# Fitting a minibinder to a DUF3263 protein

Let us begin with a tyrosine. It sat on a helix of our target, a DUF3263 domain-containing protein from Mycobacteriales, and an 87-residue minibinder curled the end of a helix and the following loop around it. Every structure here was modelled, and every binding outcome was a prediction from those models, with nothing measured.

Here is the target, possibly one domain of the full protein: MLSERDAELLAFEQQAGVRNPGAKEELIVRRFGISPVRYYQRLNQLVDCPDAWEAHPLLMGRLARIRDRRARDRYDSAHE

And here is the starting binder: SSRELQELINIVEELNKIARADPRLKRSPIGKKIDYVYAGLKAYQELAPPSEEAQKALVDTIVERMREKGARSLDEQLDVMVDIIRG

Our tyrosine was target Tyr40. The binder's third helix ran past target Val37 and Gln41 to reach it, with target Pro21 and Glu25 on one flank and Arg67, Arg70 and Arg74 on the other. Each variant was made from the best design so far, initially this starting binder.

## 1. Leu47 to Phe

We start at the end of the binder's third helix, where Leu47 nestled among target Tyr40, Leu43, Asn44 and Arg67. With phenylalanine there, the prediction left the starting design as the better binder.

The ring reached target Val47 and Leu63 but gave up Leu43, and binder Pro49 came away from target Tyr40. The larger, flatter side chain probably disturbed the fit around it.

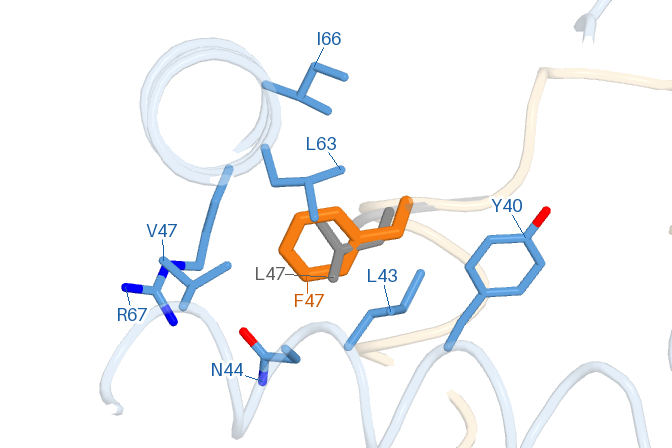
Binder Leu47 to Phe, with the old side chain gray, the new one orange, and target residues including Tyr40, Leu43 and Leu63 blue. In every panel, a dashed line is a polar contact in that particular model; some don't hold up in repeat predictions, and the text doesn't count them.

## 2. Ala39 to His

Earlier in that helix, binder Ala39, which only grazed target Gln41, became histidine. Predicted binding trailed far behind that of the best design so far.

Histidine also just grazed Gln41. Binder Tyr36 gained contact with that glutamine, but binder Glu46 and Ala48 lost their backbone hydrogen bonds to target Arg70. Accommodating the ring may have nudged the helix, at a cost farther along.

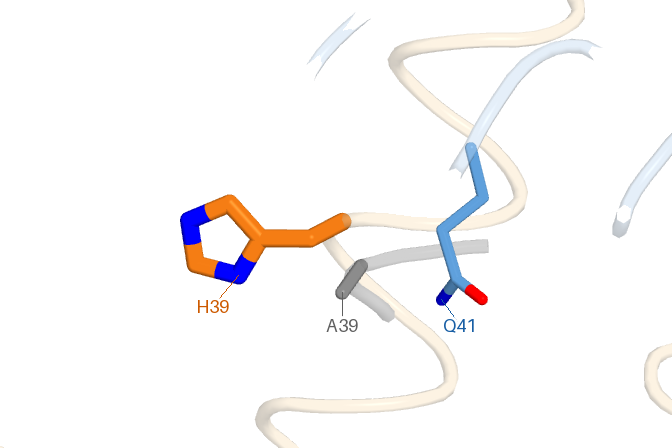
Binder Ala39 to His, beside target Gln41.

## 3. Glu46 to Trp and Leu47 to Val

Binder Glu46 lay against target Arg67, with a backbone hydrogen bond to Arg70 and a salt bridge to Arg74. It became tryptophan, while binder Leu47, beside target Tyr40 and Leu43, became valine. Placed in the best design so far, the pair shifted predicted binding sharply for the worse.

No reliable bound arrangement emerged. Removing a complementary charge and shortening a well-seated leucine could each have hurt, and we cannot separate them.

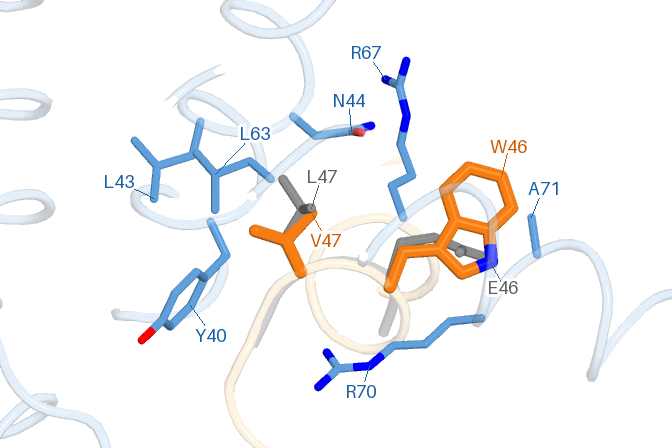
Binder Glu46 to Trp and Leu47 to Val, with target Tyr40, Leu43, Arg67 and Arg70.

## 4. Gly40 to Tyr

Binder Gly40, in the third helix, lightly touched target Val37 and Gln41. Replacing it with tyrosine greatly decreased the predicted affinity.

The binder could no longer be placed with confidence. Glycine, having no side chain, lets helices approach closely, and there was probably no room for a ring.

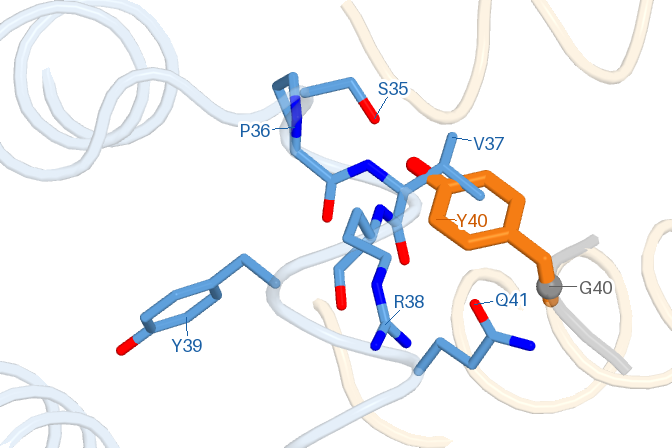
Binder Gly40 to Tyr, laid onto the earlier design's pose near target Val37, Arg38 and Gln41.

## 5. Tyr36 to Ile and Ala43 to Met

On the same helical face, binder Tyr36 brushed target Arg38 and Gln41, and binder Ala43 rested on target Gln41 and Asn44. With isoleucine and methionine in their respective places, the best design so far was expected to remain much the better binder.

The modelled complex was too uncertain to read. Methionine may have crowded a space suited to alanine, though losing the tyrosine could also have mattered.

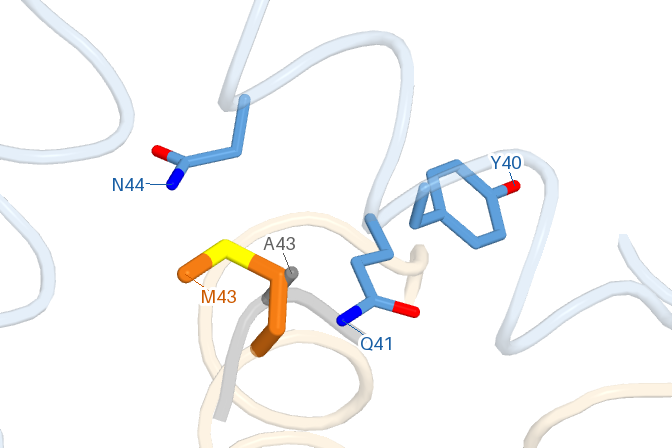
Binder Ala43 to Met, with target Tyr40, Gln41 and Asn44.

## 6. Leu41 to Ile

Binder Leu41, a third-helix residue in marginal contact with target Val37, became its isomer, isoleucine. Computed binding resembled that of the best design so far, and the replacement was not kept.

Isoleucine was just as peripheral. Binder Lys42 moved away from the like charge of target Arg74, while binder Gln45 lost contact with that arginine, changes that were perhaps minor or offsetting.

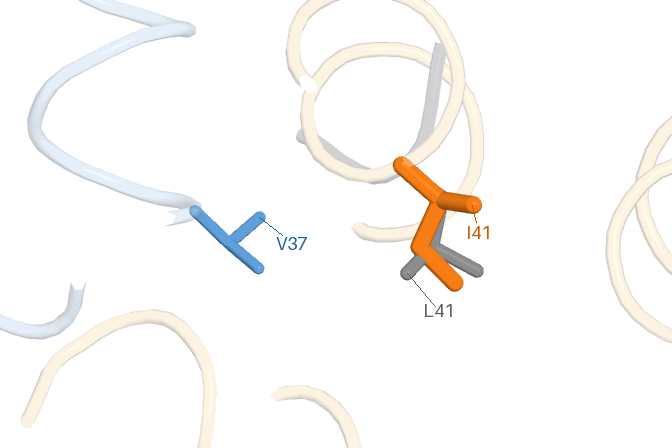
Binder Leu41 to Ile, beside target Val37.

## 7. Ala21 to Arg

Now to the binder's first helix, where Ala21 had no lasting contact with the target. Arginine, placed there, left predicted binding about where it was, so alanine stayed.

The arginine found no steady partner either, presumably because it lay too far from the interface.

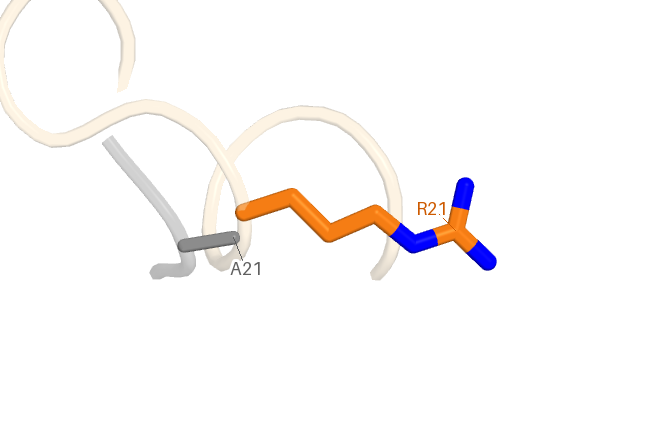
Binder Ala21 to Arg, with no target residue near enough to draw.

## 8. Ala48 to Asp

In the loop after the third helix, binder Ala48 leaned on target Tyr40 and made a backbone hydrogen bond to target Arg70. Changing it to aspartate cut the predicted affinity severely.

You might have expected an acid to suit the nearby arginine, but no dependable complex formed in the model. A carboxylate pressed against the tyrosine would probably have shed water without adequate compensation.

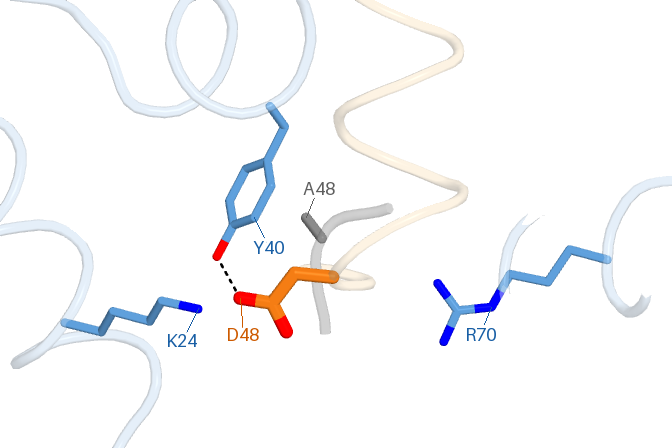
Binder Ala48 to Asp, with target Lys24, Tyr40 and Arg70.

## 9. Tyr44 to His

From the third helix, binder Tyr44 hydrogen-bonded to target Glu25 and lay against it and target Pro36, Val37 and Tyr40. With histidine substituted, the best design so far was predicted to bind better than the variant.

Histidine kept all those contacts, although binder Pro50 parted from target Arg70. The smaller, more polar ring may have covered this largely nonpolar patch less well.

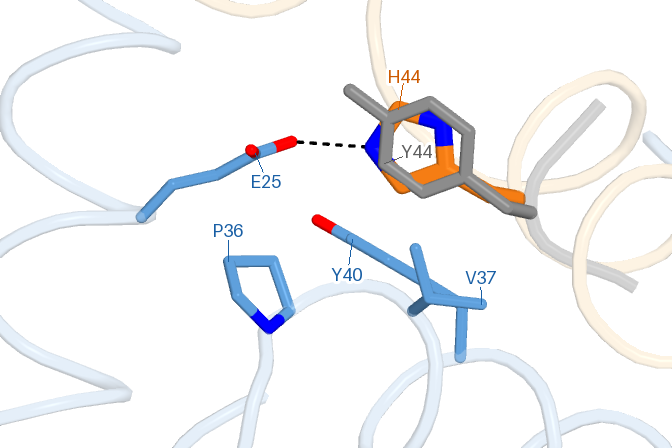
Binder Tyr44 to His, among target Glu25, Pro36, Val37 and Tyr40.

## 10. Arg86 to Tyr

In the binder's fifth helix, Arg86 skimmed target Ile34 and Ser35. Modelled binding by the tyrosine variant fell short of that of the best design so far.

Yet the new residue lay against target Arg38 and made a backbone hydrogen bond to it. These added contacts did not explain the loss.

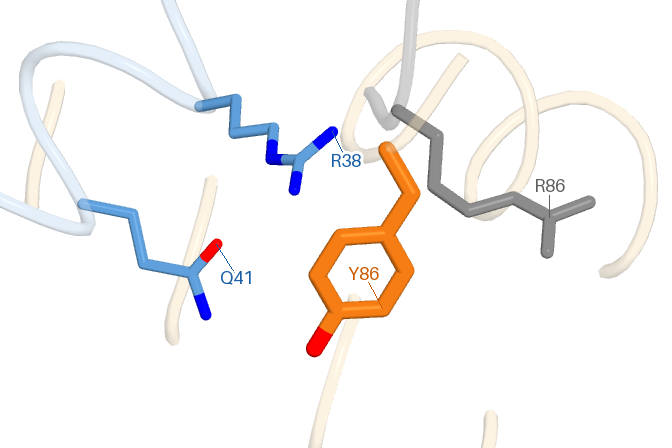
Binder Arg86 to Tyr, with target Arg38 and Gln41.

## 11. Tyr44 to Trp

We return to binder Tyr44, seated among target Glu25, Pro36, Val37 and Tyr40. Tryptophan in that seat shifted predicted binding unfavorably.

It preserved the hydrogen bond to Glu25 but no longer packed against that residue or Pro36. Binder Pro49 also lost target Tyr40, although binder Tyr36 gained contacts with target Gln41. Taken with histidine, this suggested that tyrosine's size and shape mattered beyond its hydrogen bond.

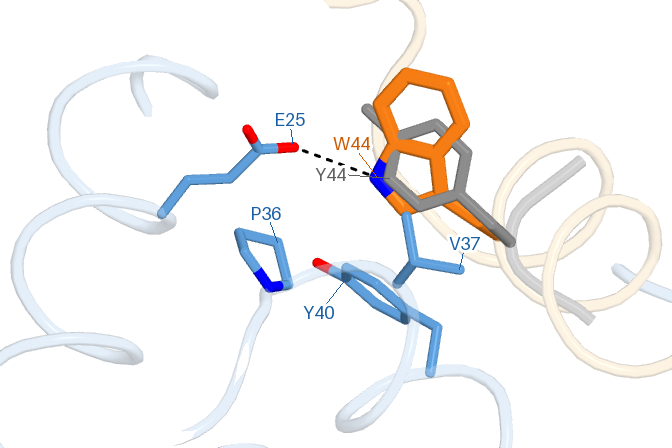
Binder Tyr44 to Trp, among target Glu25, Pro36, Val37 and Tyr40.

## 12. Ile85 to Leu

Binder Ile85, in the fifth helix, rested on target Val37 and made a backbone hydrogen bond to target Ser35. The change to leucine decreased the computed affinity.

Both interactions survived, so the contacts offered no explanation. Possibly isoleucine's branching, closer to the backbone, made a snugger fit.

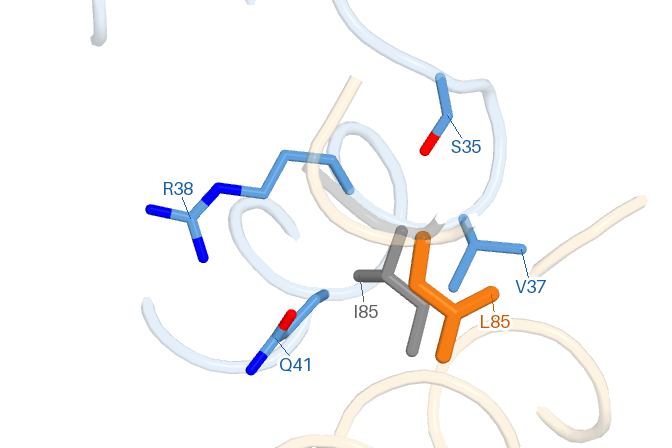
Binder Ile85 to Leu, with target Ser35, Val37 and Arg38.

## 13. Gly40 to Leu

Here binder Gly40, just within reach of target Val37 and Gln41, became leucine. With that replacement, the best design so far stood as the better predicted binder by a wide margin.

As with tyrosine, the variant had no trustworthy placement on the target. The likely problem was therefore bulk, whether aromatic or aliphatic.

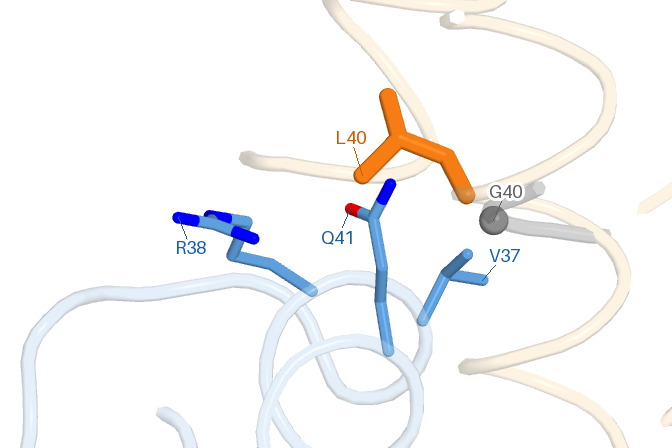
Binder Gly40 to Leu, laid onto the earlier design's pose near target Val37, Arg38 and Gln41.

## 14. Gly40 to Ala

The same binder glycine, facing target Val37 and Gln41, next became alanine. Predicted binding was close to that of the best design so far, which kept its glycine.

The methyl group settled against Gln41. Apparently the gap could take that much, with no clear benefit, while leucine and tyrosine exceeded it.

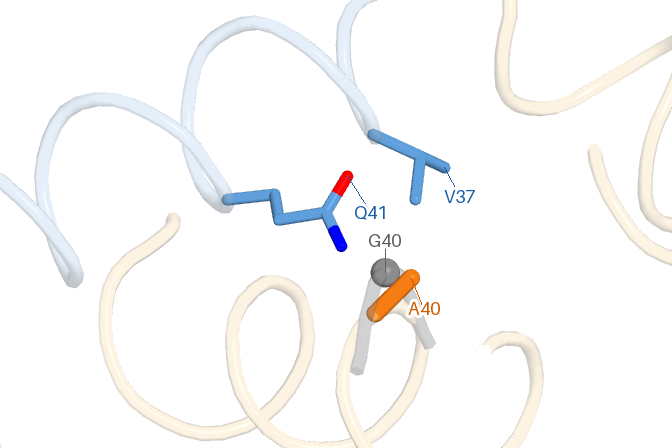
Binder Gly40 to Ala, beside target Val37 and Gln41.

## 15. Tyr44 to Lys and Ile84 to Trp

Binder Tyr44, the ring against target Glu25, Pro36, Val37 and Tyr40, became lysine. Binder Ile84, which scarcely met target Ser35 from the fifth helix, became tryptophan. Together they moved predicted binding steeply downward.

The model gave no convincing complex. Lysine might pair with Glu25 but would hardly replace the ring's broad surface, and the added tryptophan may have shared the blame.

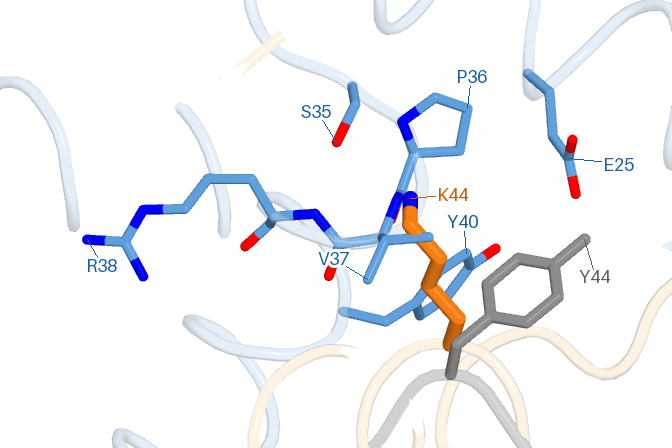
Binder Tyr44 to Lys, laid onto the earlier design's pose near target Glu25, Pro36, Val37 and Tyr40.

## 16. Gln45 to Val

Binder Gln45, late in the third helix, lay against target Arg74. Replacing it with valine increased the predicted affinity, and this variant became the best design so far.

Valine itself only brushed target Arg70 and Arg74. Elsewhere, binder Tyr36 gained packing and a backbone hydrogen bond with target Gln41, as binder Ala43 left that glutamine. Binder Glu46 moved its packing from target Arg67 to Arg70 and lost its backbone hydrogen bond. The benefit may have come indirectly, through a reseating of the helix.

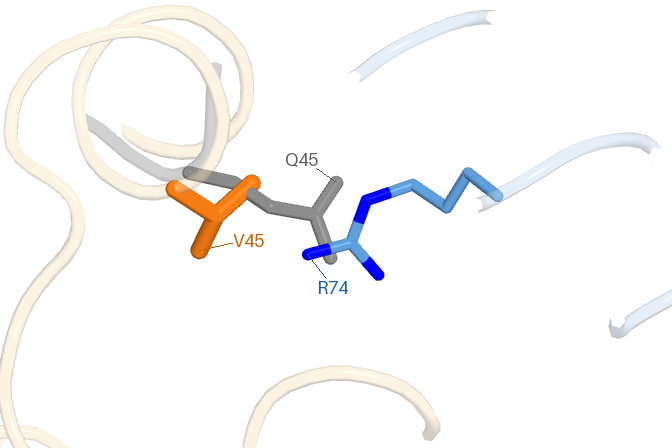
Binder Gln45 to Val, beside target Arg74.

## 17. Ile9 to Leu and Ala39 to Ser

With Val45 in place, binder Ile9, a first-helix residue without a steady target partner, became leucine, and binder Ala39, at the fringe of target Gln41, became serine. With both replacements, the best design so far was predicted to be outperformed, and both were carried forward.

Ser39 hydrogen-bonded to Gln41, perhaps fitting where histidine had been too large. Leu9 met target Arg74, which also gained a salt bridge from binder Glu13, and binder Leu47 traded target Tyr40 for Leu63. Either replacement, or both, could have supplied the gain.

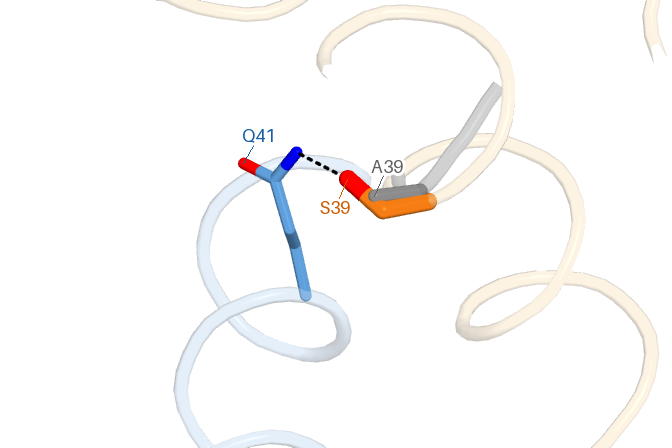
Binder Ala39 to Ser, beside target Gln41.

## 18. Tyr36 to Thr

By now binder Tyr36 lay against target Gln41 and shared a backbone hydrogen bond with it. Computed binding by the threonine variant lagged behind that of the best design so far, so tyrosine stayed.

Threonine hardly reached Gln41. Binder Ala43 also lost contact with target Tyr40, and binder Ile85 with target Arg38. The ring had probably helped to steady this stretch of the interface.

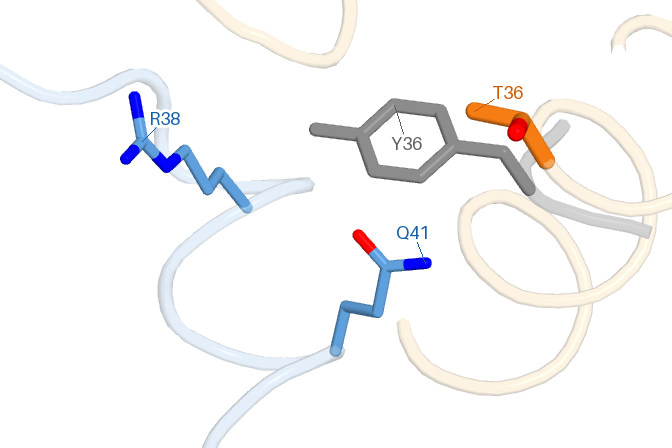
Binder Tyr36 to Thr, with target Arg38 and Gln41.

## 19. Ala54 to Leu

In the binder's fourth helix, Ala54 made only glancing contact with target Glu25. Leucine, placed there, shifted predicted binding favorably and was kept.

It lay across target Pro21, Gly22 and Glu25. The longer nonpolar side chain probably filled space that alanine had left open, without disturbing its neighbors.

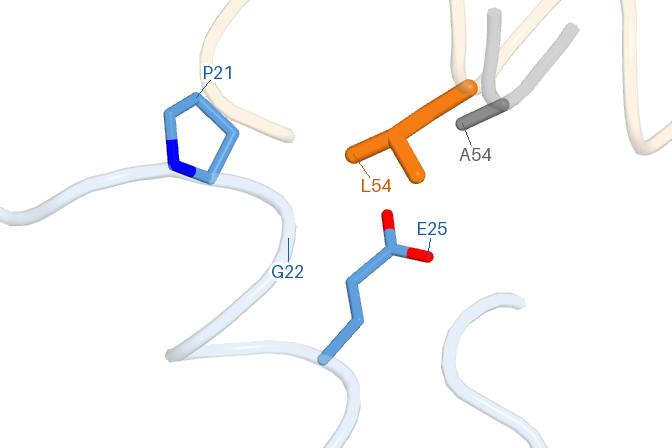
Binder Ala54 to Leu, with target Pro21, Gly22 and Glu25.

## What this target wants from a binder

The best design overall carried Ile9 to Leu, Ala39 to Ser, Gln45 to Val and Ala54 to Leu, and was predicted to bind far better than the start, with a confidently modelled interface.

Here is its sequence: SSRELQELLNIVEELNKIARADPRLKRSPIGKKIDYVYSGLKAYVELAPPSEELQKALVDTIVERMREKGARSLDEQLDVMVDIIRG

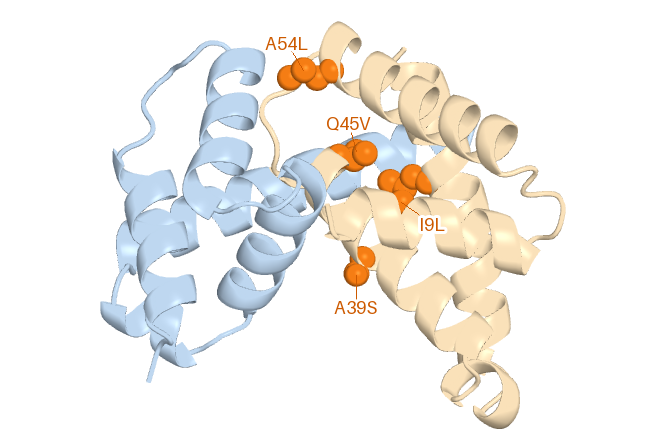
The whole final complex, with the target pale blue, the binder pale orange, and side chains that differ from the start as orange spheres.

So what should you take away? The binder's third helix and following loop carried the interface. There the predictions favored Tyr44 between target Glu25 and Tyr40, Leu47 against target Leu43, and small, uncharged Ala48 beside Pro49 on target Tyr40. Facing target Gln41, they favored tyrosine at binder position 36 and glycine or alanine at 40. Binder Ser39, Ala43 and Glu46 also belonged to the preferred design, though the evidence for each came from paired replacements.

Around the edges, the predictions favored binder Val45, Leu54 reaching toward target Pro21, and Ile85 on target Val37. Target Arg74 was met by the acids of binder Glu13 and Glu46, and by Leu9, whose own contribution was never isolated.

Above all, the predictions argued against bulk at binder position 40, histidine at 39 and aspartate at 48. Even conservative replacements at 44, 47 and 85 lowered predicted binding, so this target seemed to ask for the shape of a side chain as well as its chemistry.